The target is the KH-like domain of the GTPase Der from Paraburkholderia phytofirmans.

Target sequence: AKLPTPKLTRALIDAVEFQQPRRRGPVRPKLRYAHQGGQNPPIIVIHGNALDAITETYKRYLENRFRETFKLTGTPLRIEFRSST

Starting binder: SIIDEFEAVLRELRRTMDPKVAEELLRVAKRVLREYPDNEMLRHFIEEAPEMTLEDLVEMHELALEDLREAQ

Predicted complex (target, then binder):
Amino acid sequence: AKLPTPKLTRALIDAVEFQQPRRRGPVRPKLRYAHQGGQNPPIIVIHGNALDAITETYKRYLENRFRETFKLTGTPLRIEFRSST
Amino acid sequence: SIIDEFEAVLRELRRTMDPKVAEELLRVAKRVLREYPDNEMLRHFIEEAPEMTLEDLVEMHELALEDLREAQ
């Protein structure tokens, strides 16, 4: 499936607004934008800061939101994080 | 400033939704990228602009504007 960057980024922003990632002391992960990095399976690449602090639980939350938003239930979906720091 | 110019053209595009203004927005965005070559977000949005609707262009470049302003 083709997942345009504007739609992915909008979905990311909405998901983060609804449920923020857990803060670890003064460090909070910042998820800036998303784009598709591959097909079959779809790979969603998320860029931001301090993304190594994202928990597996939060990653699954994002996967579920993307599956629902893009009607991908039953489809393997992978998220890759790219962190500037 | 070039960021102020970017904001002005972006505001005009939101108001008019005119393809000619979108062309101007992209010209200015490329000039912004020359001044701020490390901005990955702006670079990605410029590269994908041919596949965007006018609404997408406005929304994505407003996000890029915010990102640029935060870096100041």

All the structures and outcomes described here are computed predictions, and none has been measured in an experiment.

The first mutant puts serine in place of Glu62 in the binder's fourth helix, and predicted binding stays about the same. Neither the long, charged glutamate nor the small serine keeps up any contact with the target, so there is probably little here to gain or lose. The starting design is kept.

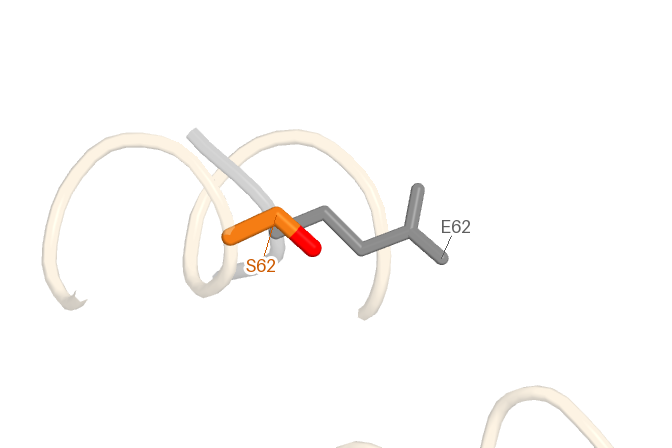
Serine (orange) in place of the binder's Glu62 (gray), with no target residue, blue in other close-ups, near enough to be drawn. Here and below, any dashes link polar atoms that lie close in one sampled model; the text goes by what most predictions agree on, which may be fewer bonds.

Proline in place of Leu54, in the same helix, comes out level in the prediction. Neither side chain engages the target, although a salt bridge between the binder's Glu51 and the target's Lys2 disappears. Proline often disrupts helices, but this position lies near the start of one, where its ring is usually easier to accommodate. Leucine stays.

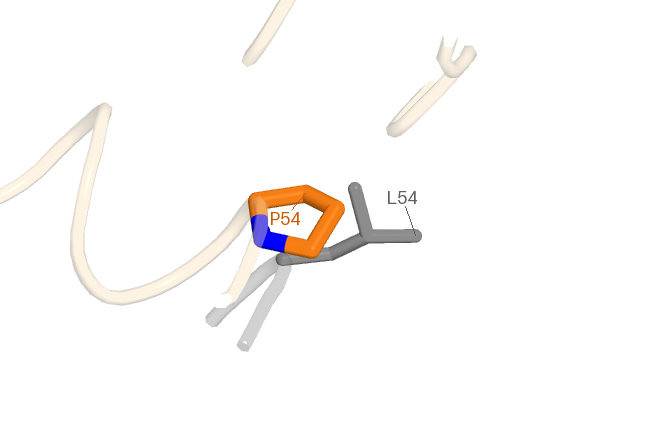
Proline in place of the binder's Leu54, with no target residue close enough to show.

In the third helix, phenylalanine in place of His44 leaves the modelled interaction about as strong as before. The histidine rests against the target's Tyr33 and His35 and forms a hydrogen bond to Tyr33. Phenylalanine cannot make that bond, but it keeps both neighbours and also reaches the target's Thr5. Elsewhere, the binder's Asp67 settles against the target's Arg32, while the binder's Phe45 loses Thr5 and its Glu51 loses the bridge to Lys2. The gains and losses may simply cancel, and the edit is dropped.

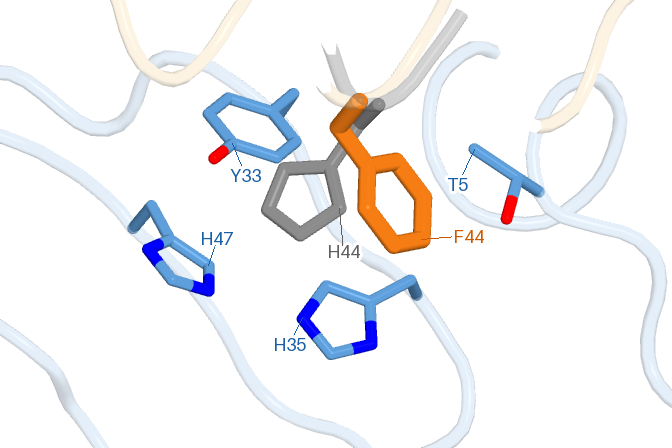
Phenylalanine in place of the binder's His44, beside the target's Thr5, Tyr33, His35 and His47.

Tryptophan in place of Asp56, in the fourth helix, is neither favored nor disfavored by the calculation. The aspartate touches the target's Pro6 and pairs with its positively charged Arg10. The broad tryptophan ring spreads across the target's Pro4, Pro6 and Lys7 but gives up the charge pair, and the binder's Glu51 again parts from Lys2. Extra surface contact seems only to make up for the lost salt bridges, so aspartate remains.

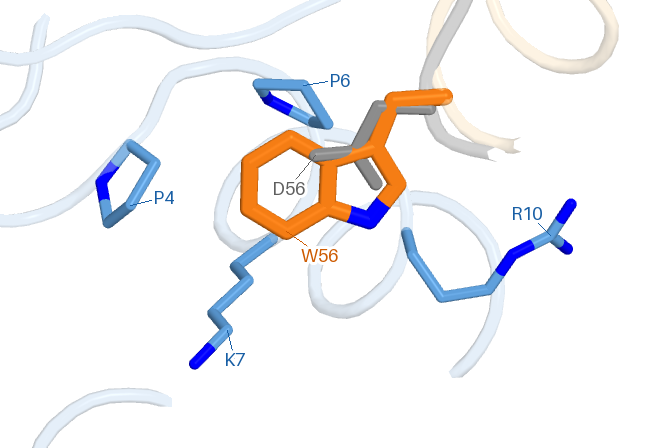
Tryptophan in place of the binder's Asp56, with the target's Pro4, Pro6, Lys7 and Arg10.

Phenylalanine in place of Met52, in the loop between the third and fourth helices, is predicted to strengthen binding. Both side chains lie against the target's Pro6, and no new partner appears, so the contacts alone do not explain the gain. Aromatic rings often sit well on proline rings, which may help in this particular setting. This mutant becomes the best design so far.

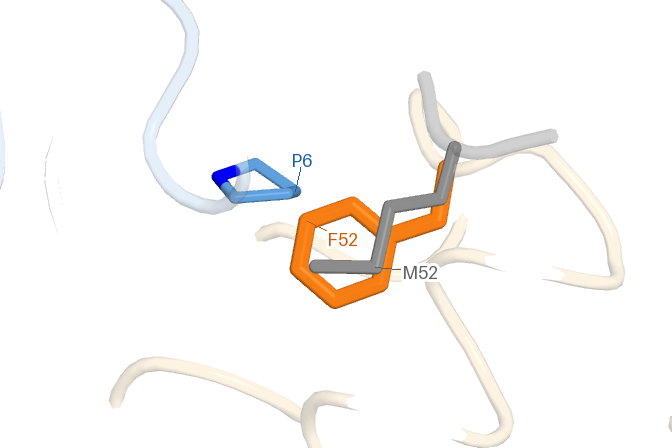
Phenylalanine in place of the binder's Met52, next to the target's Pro6.

With Phe52 carried forward, the next mutant again has tryptophan in place of Asp56, and predicted binding hardly moves. The ring covers the target's Pro4, Pro6 and Lys7 as before. This time the target's Arg10 loses its salt bridges to both position 56 and the binder's Glu59. Exchanging charge for bulk looks like an even trade in both backgrounds, and the edit is left out.

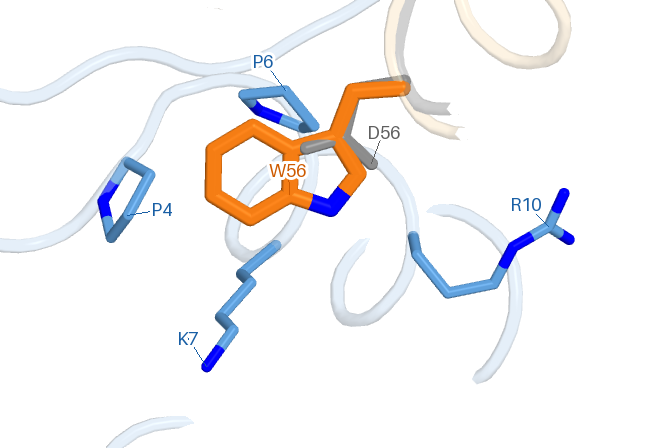
Tryptophan in place of Asp56 in the Phe52 binder, with the target's Pro4, Pro6, Lys7 and Arg10.

Near the end of the fourth helix, glutamine in place of Glu70 makes no clear difference to the prediction. The glutamate's salt bridge to the target's Lys30 becomes a hydrogen bond from the neutral amide. Meanwhile the binder's His44 meets the target's His47, and the binder's Asp56 loses its bridge to Arg10. A polar partner may be enough for Lys30, but with nothing gained, glutamate is retained.

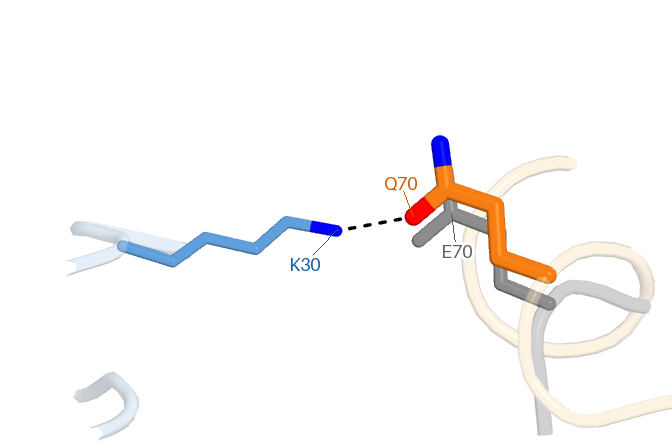
Glutamine in place of the binder's Glu70, beside the target's Lys30.

The next mutant combines tyrosine in place of Phe6, asparagine in place of Asp38, isoleucine in place of Phe45 and methionine in place of Phe52. It comes out far behind in the prediction. Binder positions 6, in the first helix, and 38, in a loop, have no lasting hold on the target before or after, and position 52 still meets Pro6. In the third helix, however, Phe45 lies against the target's Thr5 and Tyr33, and the shorter, branched isoleucine holds neither.

The binder also shifts. Its Glu40 picks up the target's His35, His47 and Arg82, while its Met41, His44 and Leu63 lose their close fit with the target's Arg32, Tyr33 and Ile13, respectively. Removing the Phe45 ring is a plausible cause, though simultaneous edits cannot establish that. The whole set is discarded.

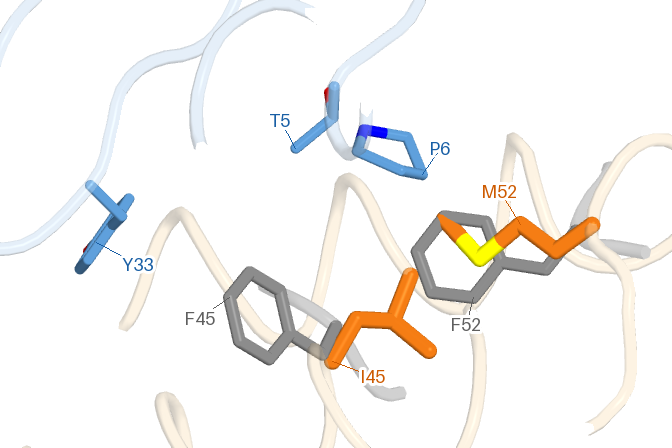
Methionine in place of the binder's Phe52 and isoleucine in place of its Phe45, with the target's Thr5, Pro6 and Tyr33.

Tryptophan in place of Glu40, in the third helix, is predicted to weaken binding. The glutamate only grazes the target's Tyr33 and His47, and tryptophan, for all its size, merely brushes Tyr33 and Ser84. The binder's Asp67 even gains a salt bridge to the target's Lys30, so the contacts offer no clear explanation. Perhaps a large nonpolar ring is poorly suited to an edge where it finds little to cover. Glu40 stays.

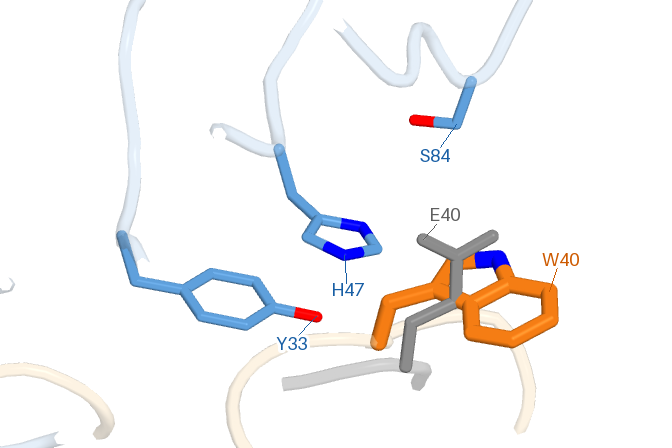
Tryptophan in place of the binder's Glu40, near the target's Tyr33, His47 and Ser84.

With proline in place of Glu40, tyrosine in place of Met41, aspartate in place of Glu59 and alanine in place of Glu70, the modelled interaction gets much weaker. The binder can no longer be placed reliably on the target, so only the old contacts can be read. Met41 fits against the target's Arg32 and Tyr33, Glu59 pairs with its Arg10, and Glu70 pairs with its Lys30. Tyrosine might crowd the first site, aspartate has a shorter reach, alanine has no charge, and proline could disturb the backbone beside position 41. Any of these might contribute, and none is kept.

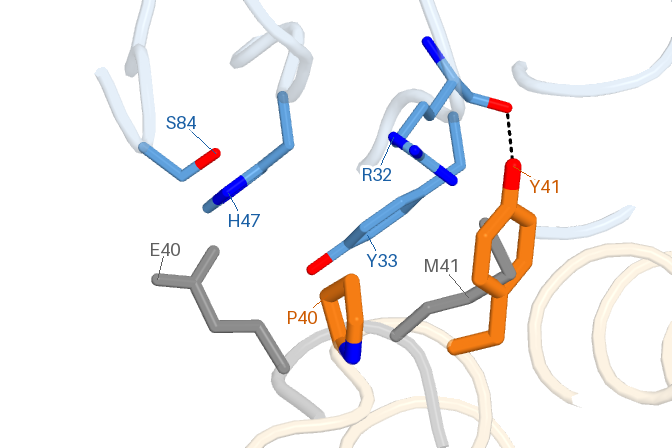
Tyrosine in place of the binder's Met41 and proline in place of its Glu40, with the target's Arg32, Tyr33, His47 and Ser84.

Another mutant carries valine in place of His44, glutamine in place of Phe52, valine in place of Met60 and tryptophan in place of Glu70. It is strongly disfavored by the calculation and again yields no trustworthy arrangement of the complex. Before the edits, His44 leans on the target's Tyr33, Phe52 on its Pro6, and Met60 on its Pro6 and Thr9, while Glu70 pairs with Lys30. Short valines and a polar glutamine could leave those surfaces poorly covered, and tryptophan removes a charge, but the effects cannot be separated. The best design so far is unchanged.

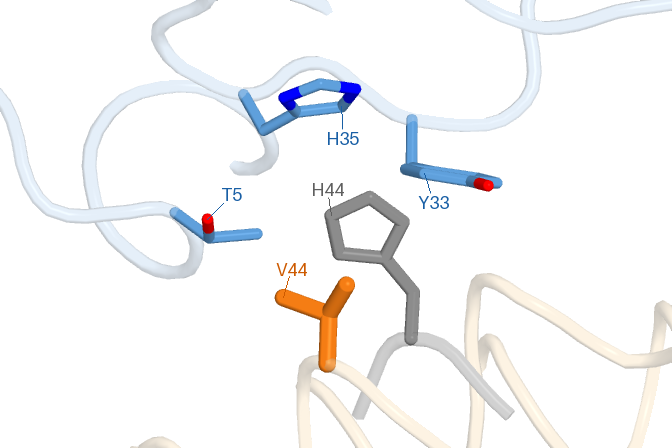
Valine in place of the binder's His44, with the target's Thr5, Tyr33 and His35.

Glutamate in place of Asp67, in the fourth helix, comes out slightly ahead in the prediction. The aspartate forms a salt bridge with the target's Arg32. Glutamate, one carbon longer, lies against that arginine instead, and the binder's Glu70 takes up the charge pairing. Giving Arg32 both a surface to rest on and an acidic partner may account for the small gain. Glu67 joins Phe52 in the best design so far.

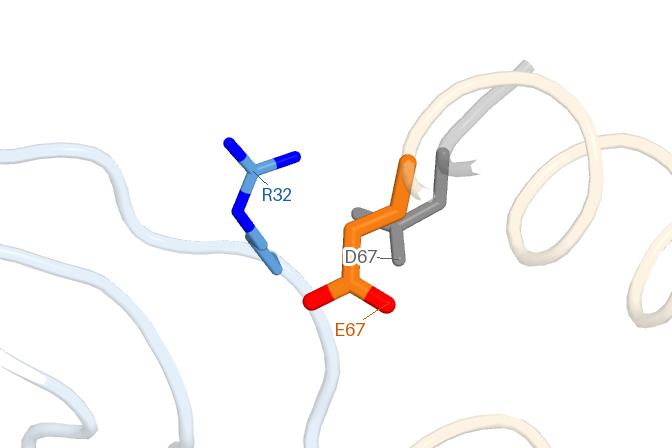
Glutamate in place of the binder's Asp67, beside the target's Arg32.

On this background, methionine in place of Phe52 leaves predicted binding essentially unchanged. Methionine still covers the target's Pro6, and the binder's Phe45 regains contact with the target's Thr5, which may offset the loss of the ring. The earlier advantage of phenylalanine therefore seems to depend on the rest of the design. With no improvement from the swap, Phe52 is carried into the next mutant's parent sequence.

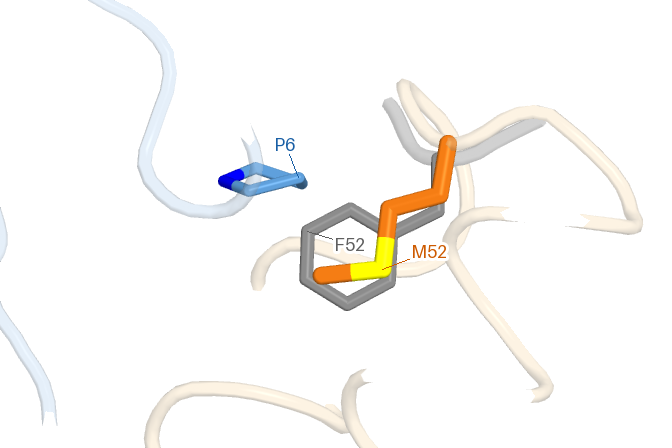
Methionine in place of the binder's Phe52, next to the target's Pro6.

Together, valine in place of Leu26, methionine in place of Phe52, proline in place of Leu54 and glutamate in place of Asp56 are predicted to boost binding. Binder positions 26, in the second helix, and 54 make no persistent contact with the target. Met52 keeps its place on Pro6, and the binder's Phe45 again picks up Thr5. Asp56, which in the parent design only rests on the target's Pro6, gives way to a longer acid that keeps this contact and adds a salt bridge to the target's Lys7.

That bridge is an appealing explanation, since the edits at 52 and 54 each change little alone. However, neither Glu56 nor Val26 is tested separately, so the gain belongs to the combination. All four edits enter the best design so far.

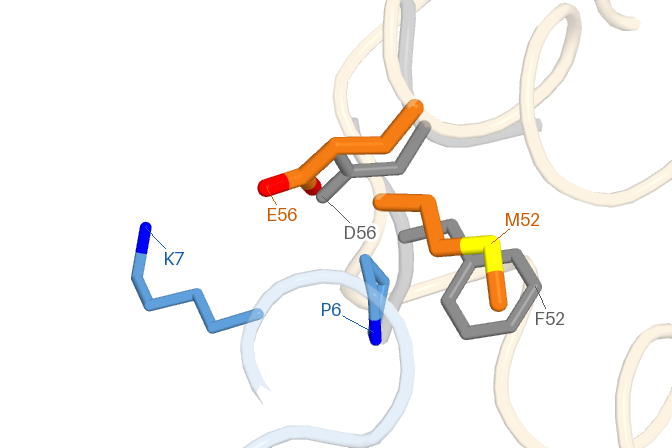
Glutamate in place of the binder's Asp56 and methionine in place of its Phe52, with the target's Pro6 and Lys7.

Leucine in place of Glu12, isoleucine in place of Met41, lysine in place of Arg43 and isoleucine in place of Met60 are jointly predicted to diminish binding sharply. Binder positions 12 and 43 do not engage the target in either form. Ile41 keeps the target's Tyr33 but exchanges Arg32 for His47, and Ile60 adds the target's Thr5 to Pro6 and Thr9. The binder's His44 lets go of Tyr33 and forms a hydrogen bond to His35, while its Glu56 loses Lys7.

New salt bridges, from the binder's Glu40 and Glu66 to the target's Arg82 and Arg32 respectively, apparently do not compensate. Stiff, branched isoleucines may fit less well than flexible methionines, though no single edit can be blamed. The mutant is set aside.

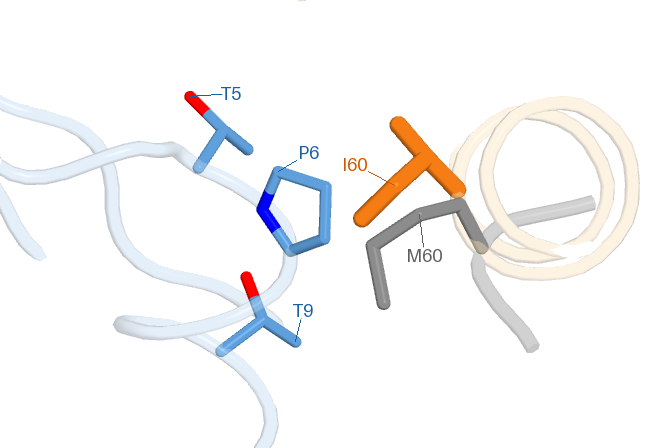
Isoleucine in place of the binder's Met60, with the target's Thr5, Pro6 and Thr9.

A mutant with lysine in place of Met41, serine in place of Glu48, and tyrosine in place of both Met52 and Met60 falls far behind in the prediction. Its position on the target is too uncertain for new contacts to be read. Lysine brings a positive charge to a site beside the target's Arg32, and serine may be too short to keep the glutamate's hydrogen bond to the target's Thr5. The tyrosines could also crowd Pro6, which both methionines touch. These remain possibilities, and the edits are not adopted.

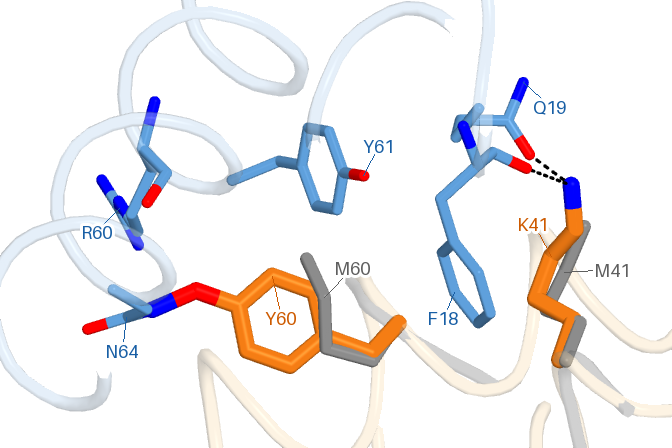
Tyrosine in place of the binder's Met60 and lysine in place of its Met41, with the old binder overlaid on the new pose near the target's Phe18, Gln19, Arg60, Tyr61 and Asn64.

The best design overall carries Val26, Pro54, Glu56 and Glu67, with position 52 back at its original methionine. It comes out far ahead of the starting binder in the prediction, and its interface is modelled with confidence.

Final binder: SIIDEFEAVLRELRRTMDPKVAEELVRVAKRVLREYPDNEMLRHFIEEAPEMTPEELVEMHELALEELREAQ

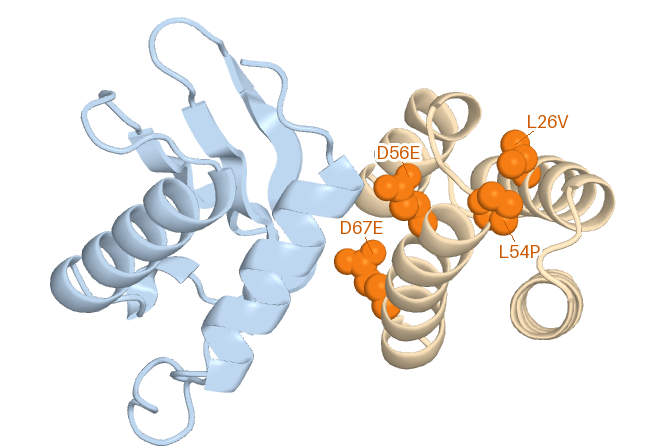
The final complex, with the target in pale blue, the binder in pale orange and side chains that differ from the start as orange spheres.

The predictions favor a binder that covers the target's Tyr33 and Pro6 and offers acids to the basic residues around them. On the binder's third helix, flexible Met41 and the rings of His44 and Phe45 gather around Tyr33, with phenylalanine also accepted at 44, while Glu48 forms a hydrogen bond to the target's Thr5. Nonpolar side chains at binder positions 52, 60 and 63 cover the target helix at Pro6, Thr9 and Ile13, and either methionine or phenylalanine serves at 52.

Along the fourth helix, the favored design uses glutamates: Glu56 for the target's Lys7, Glu59 for Arg10, Glu66 for Lys30, and Glu67 and Glu70 for Arg32, which both pair with it in the final model. Not every charge appears essential, since tryptophan at 56 and glutamine at 70 are tolerated. The calculation disfavors tryptophan at 40, and every combination that replaces Met41, Phe45 or Met60 fares far worse. Although none of those replacements is tested alone, the predictions favor keeping the two methionines and the aromatic ring, and avoiding branched, bulkier or positively charged substitutes there.